Designing a minibinder against a DUF2577 family protein

The target was a DUF2577 family protein from Bacillales, or possibly one domain of it. The site of interest took in its N-terminal helix, several strands and the neighboring loops.

The target sequence was: MSSDNITELAKLFKERDNPFQLGIQKGEIISVNPLEIRLSEAVILKSKHLTLSYTFSLLDKQPGQKVILIPTTSHQHYFVIDRVG

The starting design, a helical minibinder of 92 residues, was: SNEERERAQALAVFLFLQRAKRAGFSAERRINIFQDFVDHIREEAGDDDDEDGEDEDEEIDAALREFFRKHPEAEKIFRKAATIAFAIMAAQ

Structure prediction before any mutation:
């Protein structure tokens, strides 16, 4: 069988600890330079907690915009994936 | 590499969610479908079998076929997201 991309993606999610199993989270940009994203009233993520997708890194960012994040299994790090809306 | 695989996973989630939004799925629906995808693969393609190779691929393909039969509206979206994610990673 050829190495189909959807098959390979499924293998990654089957075999690896999947940030999605910890729940996709929404956040709000509260600062752009430096980048800070609020997850809740009590939790603000700063740049050392964040890895940006290439696409998100190129977006024009403003405070108040909502974002989608994926945590690592330890919840010590988050991937910022996309702006919502 | 391990980092590259993690980025591929994140990109695929991003691409799926973006494309599902353009296809009209609500935010909750998009997230739920992706969670169902991962759960389905883990349930149907063997959870304790460390088999690498053709048998795993066949089990995963069968699980994918069943999932997309239940969610035909998502199949093209998932396939496109996977293709673009790996194409981006291959450009390294």
């Amino acid at each position: 069988m050829s190495s189909d991309n959807i098959t390979e993606l499924a293998k990654l999610f089957k075999e690896r600890d999947n940030p999605f199993q910890l729940g996709i989270q929404k956040g709000e940009i509260i600062s752009v330079n430096p980048l800070e994203i609020r997850l809740s009233e009590a939790v603000i993520l700063k740049s050392k907690h964040l890895t940006l997708s290439y696409t998100f890194s190129l977006l024009d960012k403003q405070p108040g915009q909502k974002v989608i994040l994926i945590p690592t299994t330890s919840h010590q790090h988050y991937f910022v994936i996309d702006r919502v809306g | 590499s391990n980092e590259e695989r993690e980025r591929a996973q994140a990109l695929a989630v991003f691409l799926f969610l973006q494309r599902a939004k353009r296809a009209g799925f609500s935010a909750e629906r998009r997230i739920n479908i992706f969670q169902d995808f991962v759960d389905h693969i883990r349930e149907e393609a063997g959870d304790d079998d460390d088999e690498d190779g053709e048998d795993e691929d066949e089990e995963i393909d069968a699980a994918l076929r069943e999932f997309f039969r239940k969610h035909p509206e998502a199949e093209k979206i998932f396939r496109k997201a996977a293709t673009i994610a790996f194409a981006i990673m291959a450009a390294q």

Every structure and binding outcome here came from computation rather than experiment. A script chose the substitutions, and each mutant was compared with the parent sequence, meaning the best design up to that point. The starting design had no reliably predicted position on the target.

The first mutant changed A to R at position 12, I to W at position 41 and L to M at position 64. It came out behind in the prediction and was dropped. It added charge to the binder's first helix, bulk to the second and flexibility to the third, but with neither design reliably placed, contacts could not explain the loss.

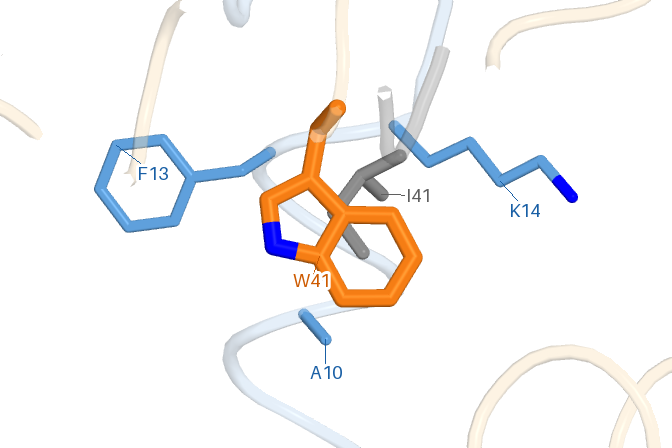
I to W at position 41 is shown with target A10, F13 and K14, with the old side chain gray, the new one orange and target residues blue. Here and below, any dashes link polar atoms that lie close in one sampled model; only those that persist from model to model count as bonds in the text.

The second mutant changed Q to E at position 35, L to Q at position 64 and F to D at position 86. Its predicted affinity was lower. Trading hydrophobic side chains for polar ones may have removed useful packing surface, though there was no dependable model of the complex to confirm that.

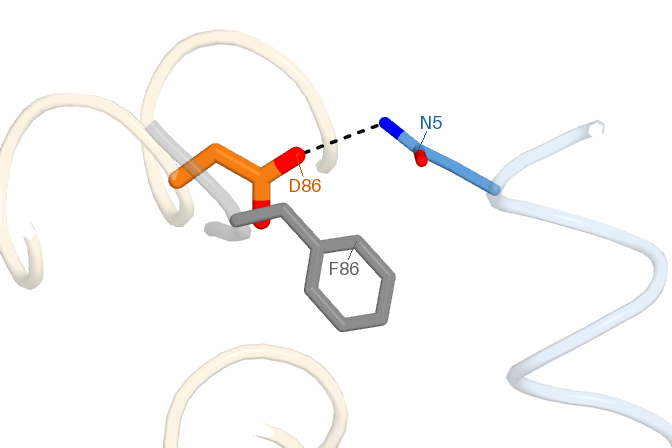
F to D at position 86 is shown with target N5, the old binder overlaid on the new pose.

Next came D to T at position 52, which left the prediction about level. It removed a negative charge from a binder loop without settling where the binder sat, and the parent sequence stayed.

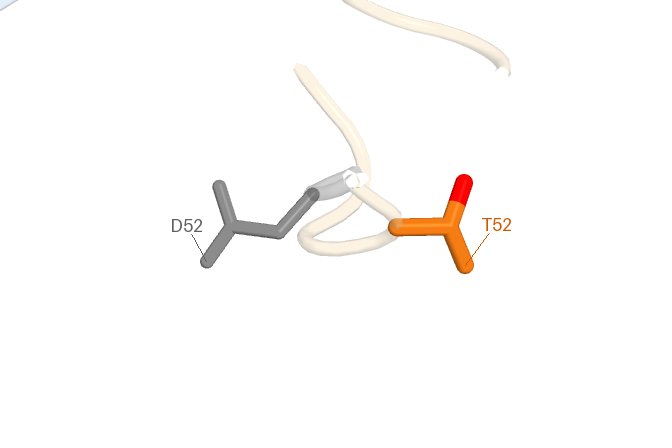
D to T at position 52 is shown with the old binder overlaid on the new pose and no target residue near enough to draw.

The fourth mutant paired L to T at position 11 with D to L at position 57. Predicted affinity hardly moved, and neither was kept. The binder's first helix became more polar and its third more hydrophobic, but its placement remained uncertain.

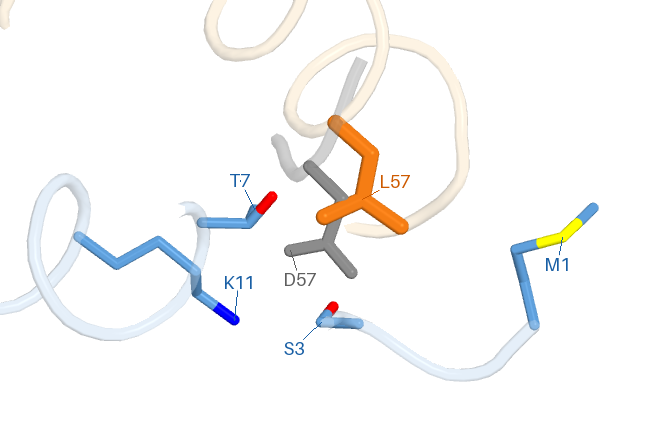
D to L at position 57 is shown with target M1, S3, T7 and K11.

Changing F to Y at position 34 together with A to E at position 82 was computed to be unfavorable. A new hydroxyl or carboxylate can be costly to bury without a partner, but there were no trustworthy contacts to show whether that happened here.

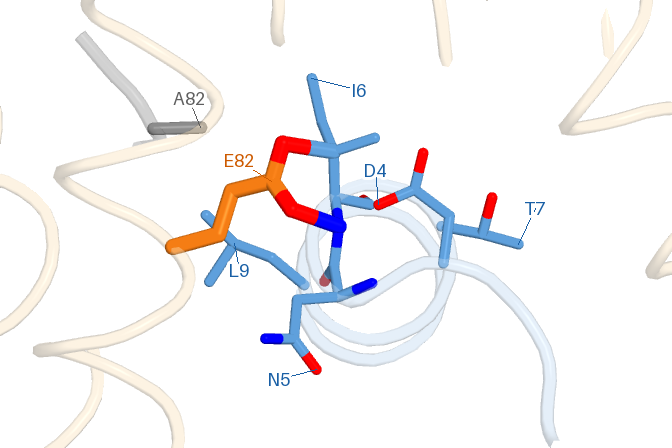
A to E at position 82 is shown with target residues including N5, I6 and L9.

The sixth mutant, G to D at position 46, was expected to bind about as well as the parent sequence and was set aside. Replacing a flexible loop glycine with a charged residue did not produce a well-defined complex.

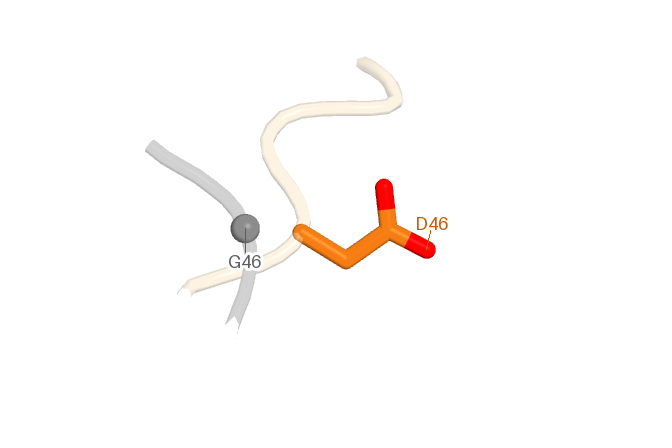
G to D at position 46 is shown with the old binder overlaid on the new pose and no target residue within drawing range.

R to D at position 5 was computed to be roughly neutral. It reversed a charge near the start of the binder's first helix, yet the docking stayed unresolved, and R5 remained.

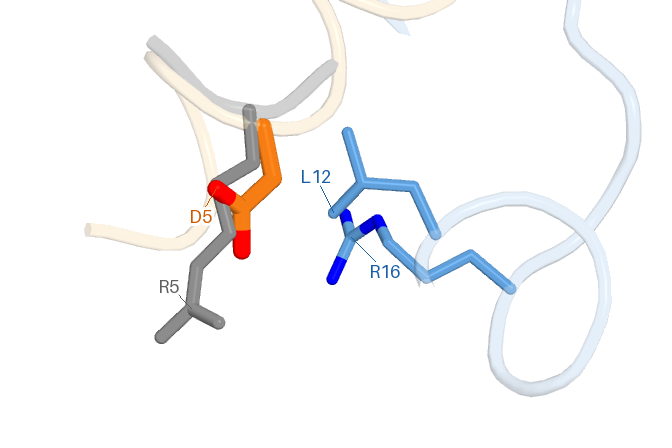
R to D at position 5 is shown with target L12 and R16, the old binder overlaid on the new pose.

The eighth mutant combined F to Y at position 34, A to L at position 45 and F to I at position 86. The result was a predicted loss, again without interpretable contacts. Binder F34 and F86 had each now been replaced in two losing mutants, but never alone, so neither replacement could take the blame.

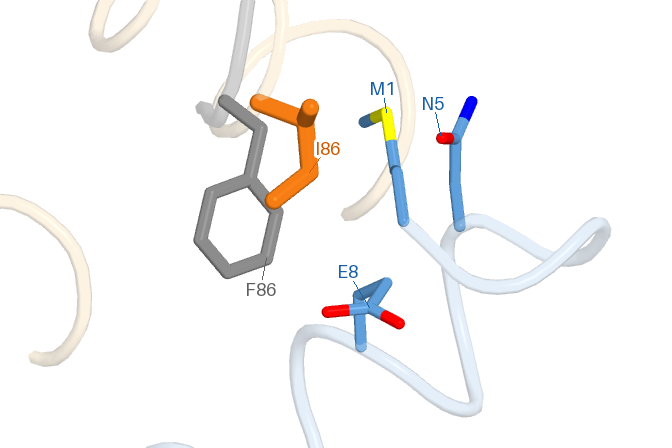
F to I at position 86 is shown with target M1, N5 and E8, the old binder overlaid on the new pose.

With L to Y at position 11, predicted affinity was essentially unchanged. The aromatic ring gave the binder no clear way to sit on the target, and the starting design was still the parent sequence.

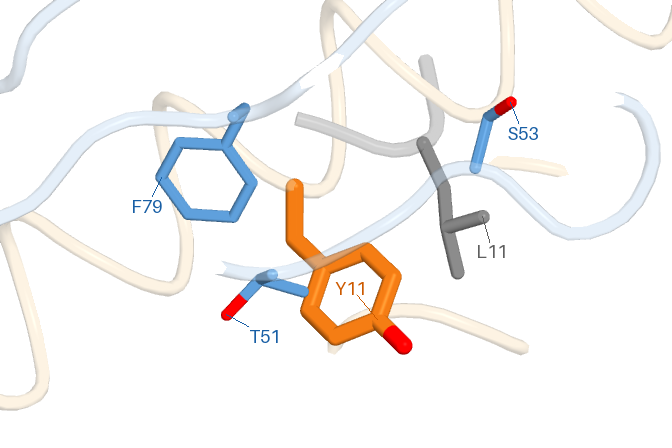
L to Y at position 11 is shown with target T51, S53 and F79.

The tenth mutant changed Q to N at position 35 and F to L at position 78. It came out ahead in the prediction and became the parent sequence. The binder now had a credible placement. On its second helix, N35 lay against target G23 and I24 and hydrogen-bonded to the I24 backbone, while on its fourth helix, L78 packed against target I6. The shorter amide may have suited the distance to that backbone, and leucine may have fitted beside the target helix more easily than a rigid ring. Their separate contributions were not tested.

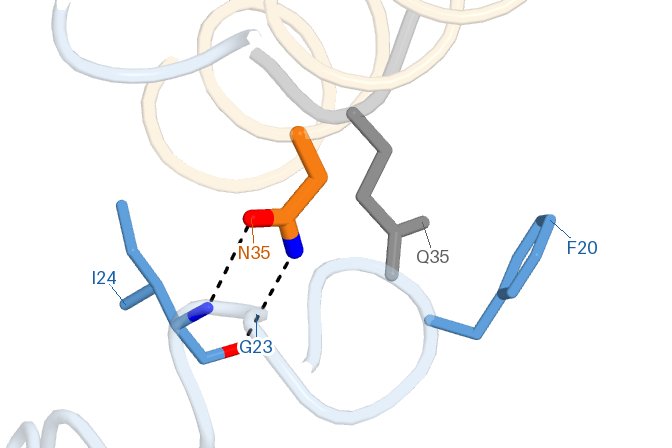
Q to N at position 35 is shown with target F20, G23 and I24.

The next mutant changed V to Q at position 13, R to F at position 42 and T to N at position 83. It was expected to be a weaker binder and was discarded. In the parent sequence, V13 rested on target F13, I24 and I70, R42 grazed target F13, K14 and F20, and T83 hydrogen-bonded to target N5. The mutant could no longer be placed reliably. A polar glutamine facing a hydrophobic patch was one plausible cause, although any of the three could have contributed.

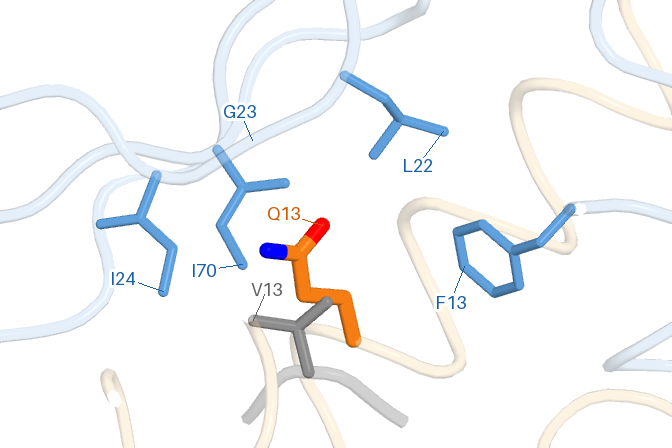
V to Q at position 13 is shown with target F13, L22, G23, I24 and I70.

The twelfth mutant changed A to T at position 8, A to I at position 10 and V to M at position 13, all in the binder's first helix. The predicted gain was large, and all three were carried forward. Where binder A8 had only brushed target L12, T8 packed against it. Binder A10 had met target F79, and I10 reached target I70 and T72 as well. Binder M13 kept valine's contacts with target F13, I24 and I70 and added L22.

Farther along that helix, binder L17 gained packing against target I70 and I81, and binder K21 formed a salt bridge with target D82. The larger side chains probably filled space over a mostly hydrophobic surface and seated the whole helix better, with the credit belonging to the set.

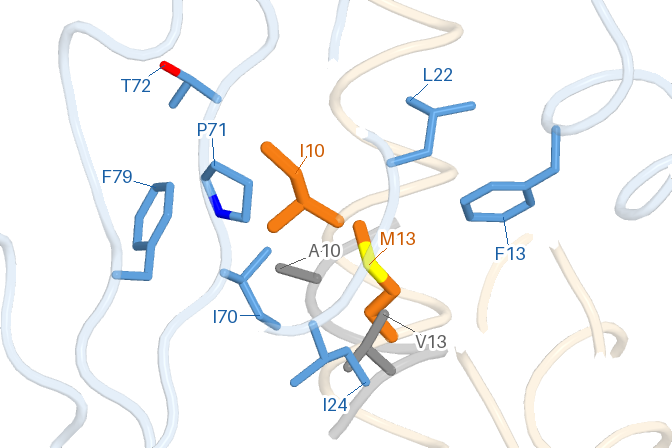
V to M at position 13 and A to I at position 10 are shown with target residues including F13, L22, I24, I70, T72 and F79.

V to I at position 38 was computed to be favorable and joined the parent sequence. Both side chains packed against target F13 from the binder's second helix, and the new contacts appeared elsewhere. Binder M13 reached target Q21, while binder R42 settled against target F20 and hydrogen-bonded to the Q21 backbone. Isoleucine is just one carbon larger than valine, and that extra volume seemed to adjust how the surrounding residues met the target loop.

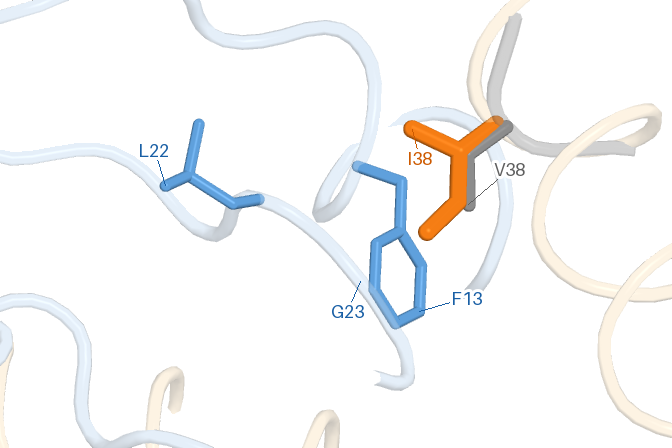
V to I at position 38 is shown with target F13, L22 and G23.

The fourteenth mutant, R to P at position 42, had lower predicted affinity and was not kept. From the binder's second helix, arginine had lain against target F13, K14, R16 and F20 and hydrogen-bonded to the backbones of target F13 and Q21, while its own backbone bonded to target R16. Proline made only glancing contact with target K14. Binder F37 gained packing on target L9 and F13, as did binder I41 on F13, but this apparently could not compensate. Proline lacks arginine's reach and hydrogen-bond donors, and it may also have distorted the helix.

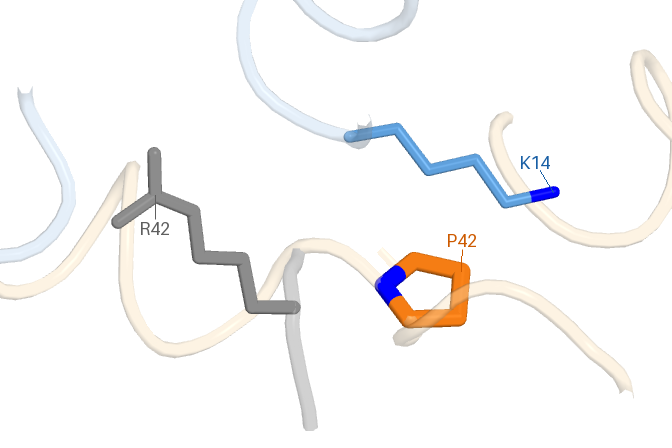
R to P at position 42 is shown with target K14, the old binder overlaid on the new pose.

Then came E to Y at position 6 with A to L at position 12. This mutant came out far behind in the prediction. Binder E6 had packed against target T72 and T73 and hydrogen-bonded to both the side chain and the backbone of T73. Y6 touched target P19, F20 and T73 without those bonds. Binder L12 kept alanine's contact with target L9 and added F13.

Elsewhere, binder I10 gained target F20, but binder M13 lost target Q21, and binder R42 lost its packing on target F13 and F20. The bulkier pair on the first helix seemed to trade well-matched polar bonds for contacts that disturbed their neighbors, and the parent sequence stayed.

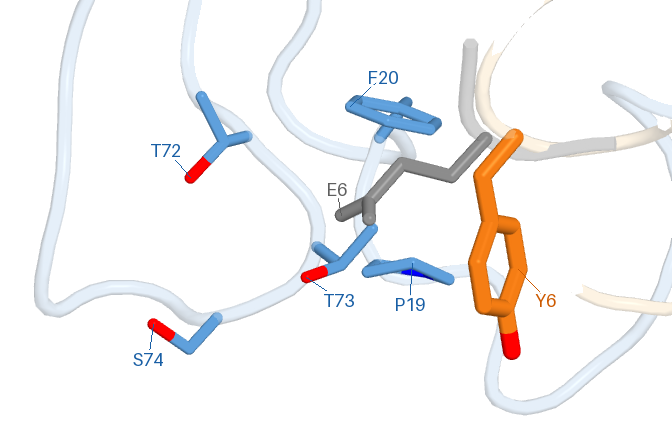
E to Y at position 6 is shown with target P19, F20, T72, T73 and S74.

The sixteenth mutant changed L to R at position 17 and F to V at position 37. It was expected to be a much weaker binder. Binder L17 had nestled among target I24, I68, I70 and I81, and binder F37 had covered target I6 and A10. The mutant had no dependable placement and was dropped. Burying a charge among isoleucines was probably costly, and removing the ring may have left a gap beside the target helix.

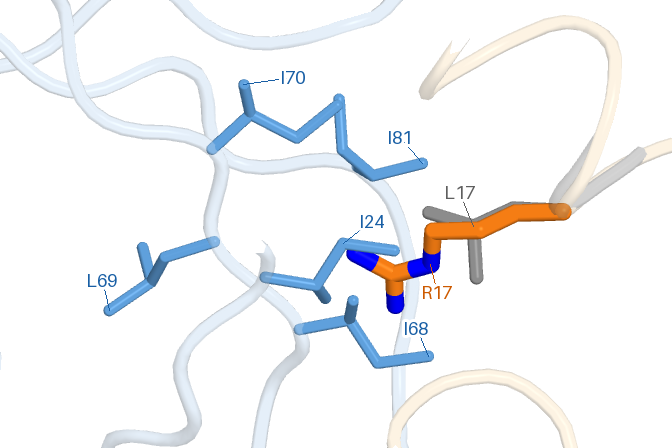
L to R at position 17 is shown with target I24, I68, L69, I70 and I81, the mutant overlaid on the earlier design's pose.

E to P at position 28 with D to S at position 61 gave a large predicted loss, so neither was kept. Binder E28, on the second helix, had packed against target K26 and formed a salt bridge with it. Binder D61, on the third, had hydrogen-bonded to target T7. Neither replacement held a consistent contact. Binder L17 also lost target I68, and binder N35 lost target G23. Binder D57 was no longer close to the like-charged target E8, but any relief seemed outweighed by losing polar anchors on separate parts of the site.

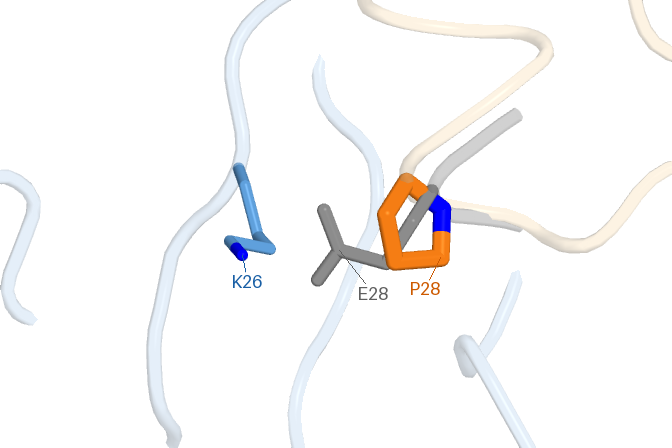
E to P at position 28 is shown with target K26.

E to Q at position 56 left predicted affinity about the same, and the parent sequence was retained. Binder E56, on the third helix, had formed a salt bridge with target K14, whereas Q56 only skimmed target K11 and K14. The backbone of binder G46 gained a hydrogen bond to K14. That bond may have compensated, or the salt bridge may have been worth little.

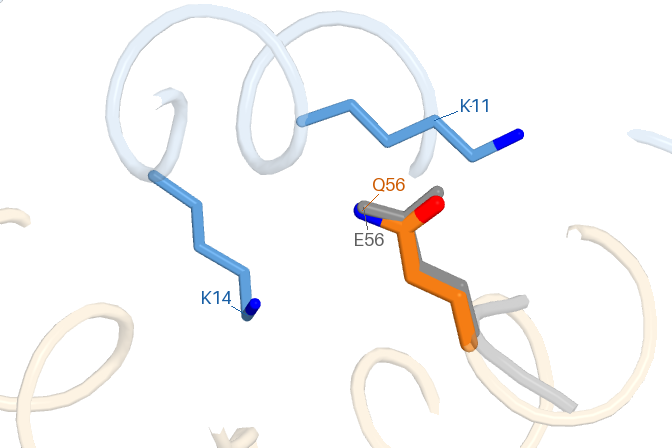
E to Q at position 56 is shown with target K11 and K14.

The best design overall was therefore the thirteenth mutant, whose new residues were T8, I10, M13, N35, I38 and L78. It had a confidently modelled interface and was expected to be a far stronger binder than the starting design.

Its sequence was: SNEERERTQILAMFLFLQRAKRAGFSAERRINIFNDFIDHIREEAGDDDDEDGEDEDEEIDAALREFFRKHPEAEKILRKAATIAFAIMAAQ

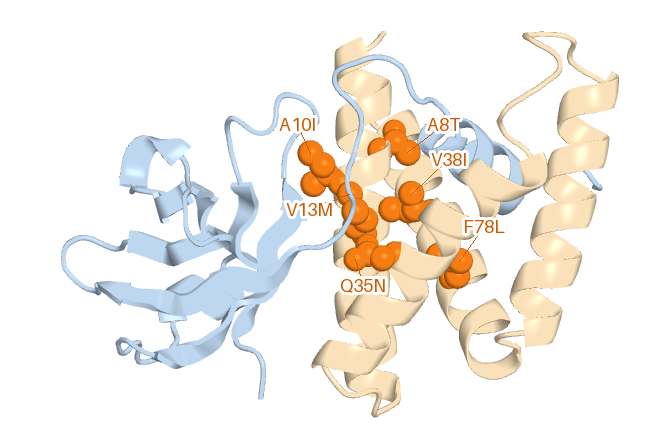
The whole final complex is shown with the target pale blue, the binder pale orange and the side chains that differ from the start as orange spheres.

Taken together, the predictions favored hydrophobic cover of two adjoining surfaces. Over target I24, I68, I70, F79 and I81, they favored sizeable nonpolar side chains, supplied by binder I10, M13 and L17. Along the target helix, binder I38 met F13, binder T8 met L12, and binder F37 and L78 met I6, with F34, L64 and F86 of the binder extending that cover. Only isoleucine at position 38 was shown to give a predicted gain by itself.

Around this core, the favored design had polar side chains with specific partners: binder N35 for the target I24 backbone, R42 for the target F13 and Q21 backbones, E6 for target T73, E28 for target K26 and D61 for target T7. The charge at binder position 56 appeared dispensable. The predictions argued directly against proline at binder position 42. On the less certain evidence of combined substitutions, they also disfavored polar or charged residues at 13 and 17, added bulk at 6 and 12, a smaller side chain at 37, and giving up the acidic residues at 28 and 61.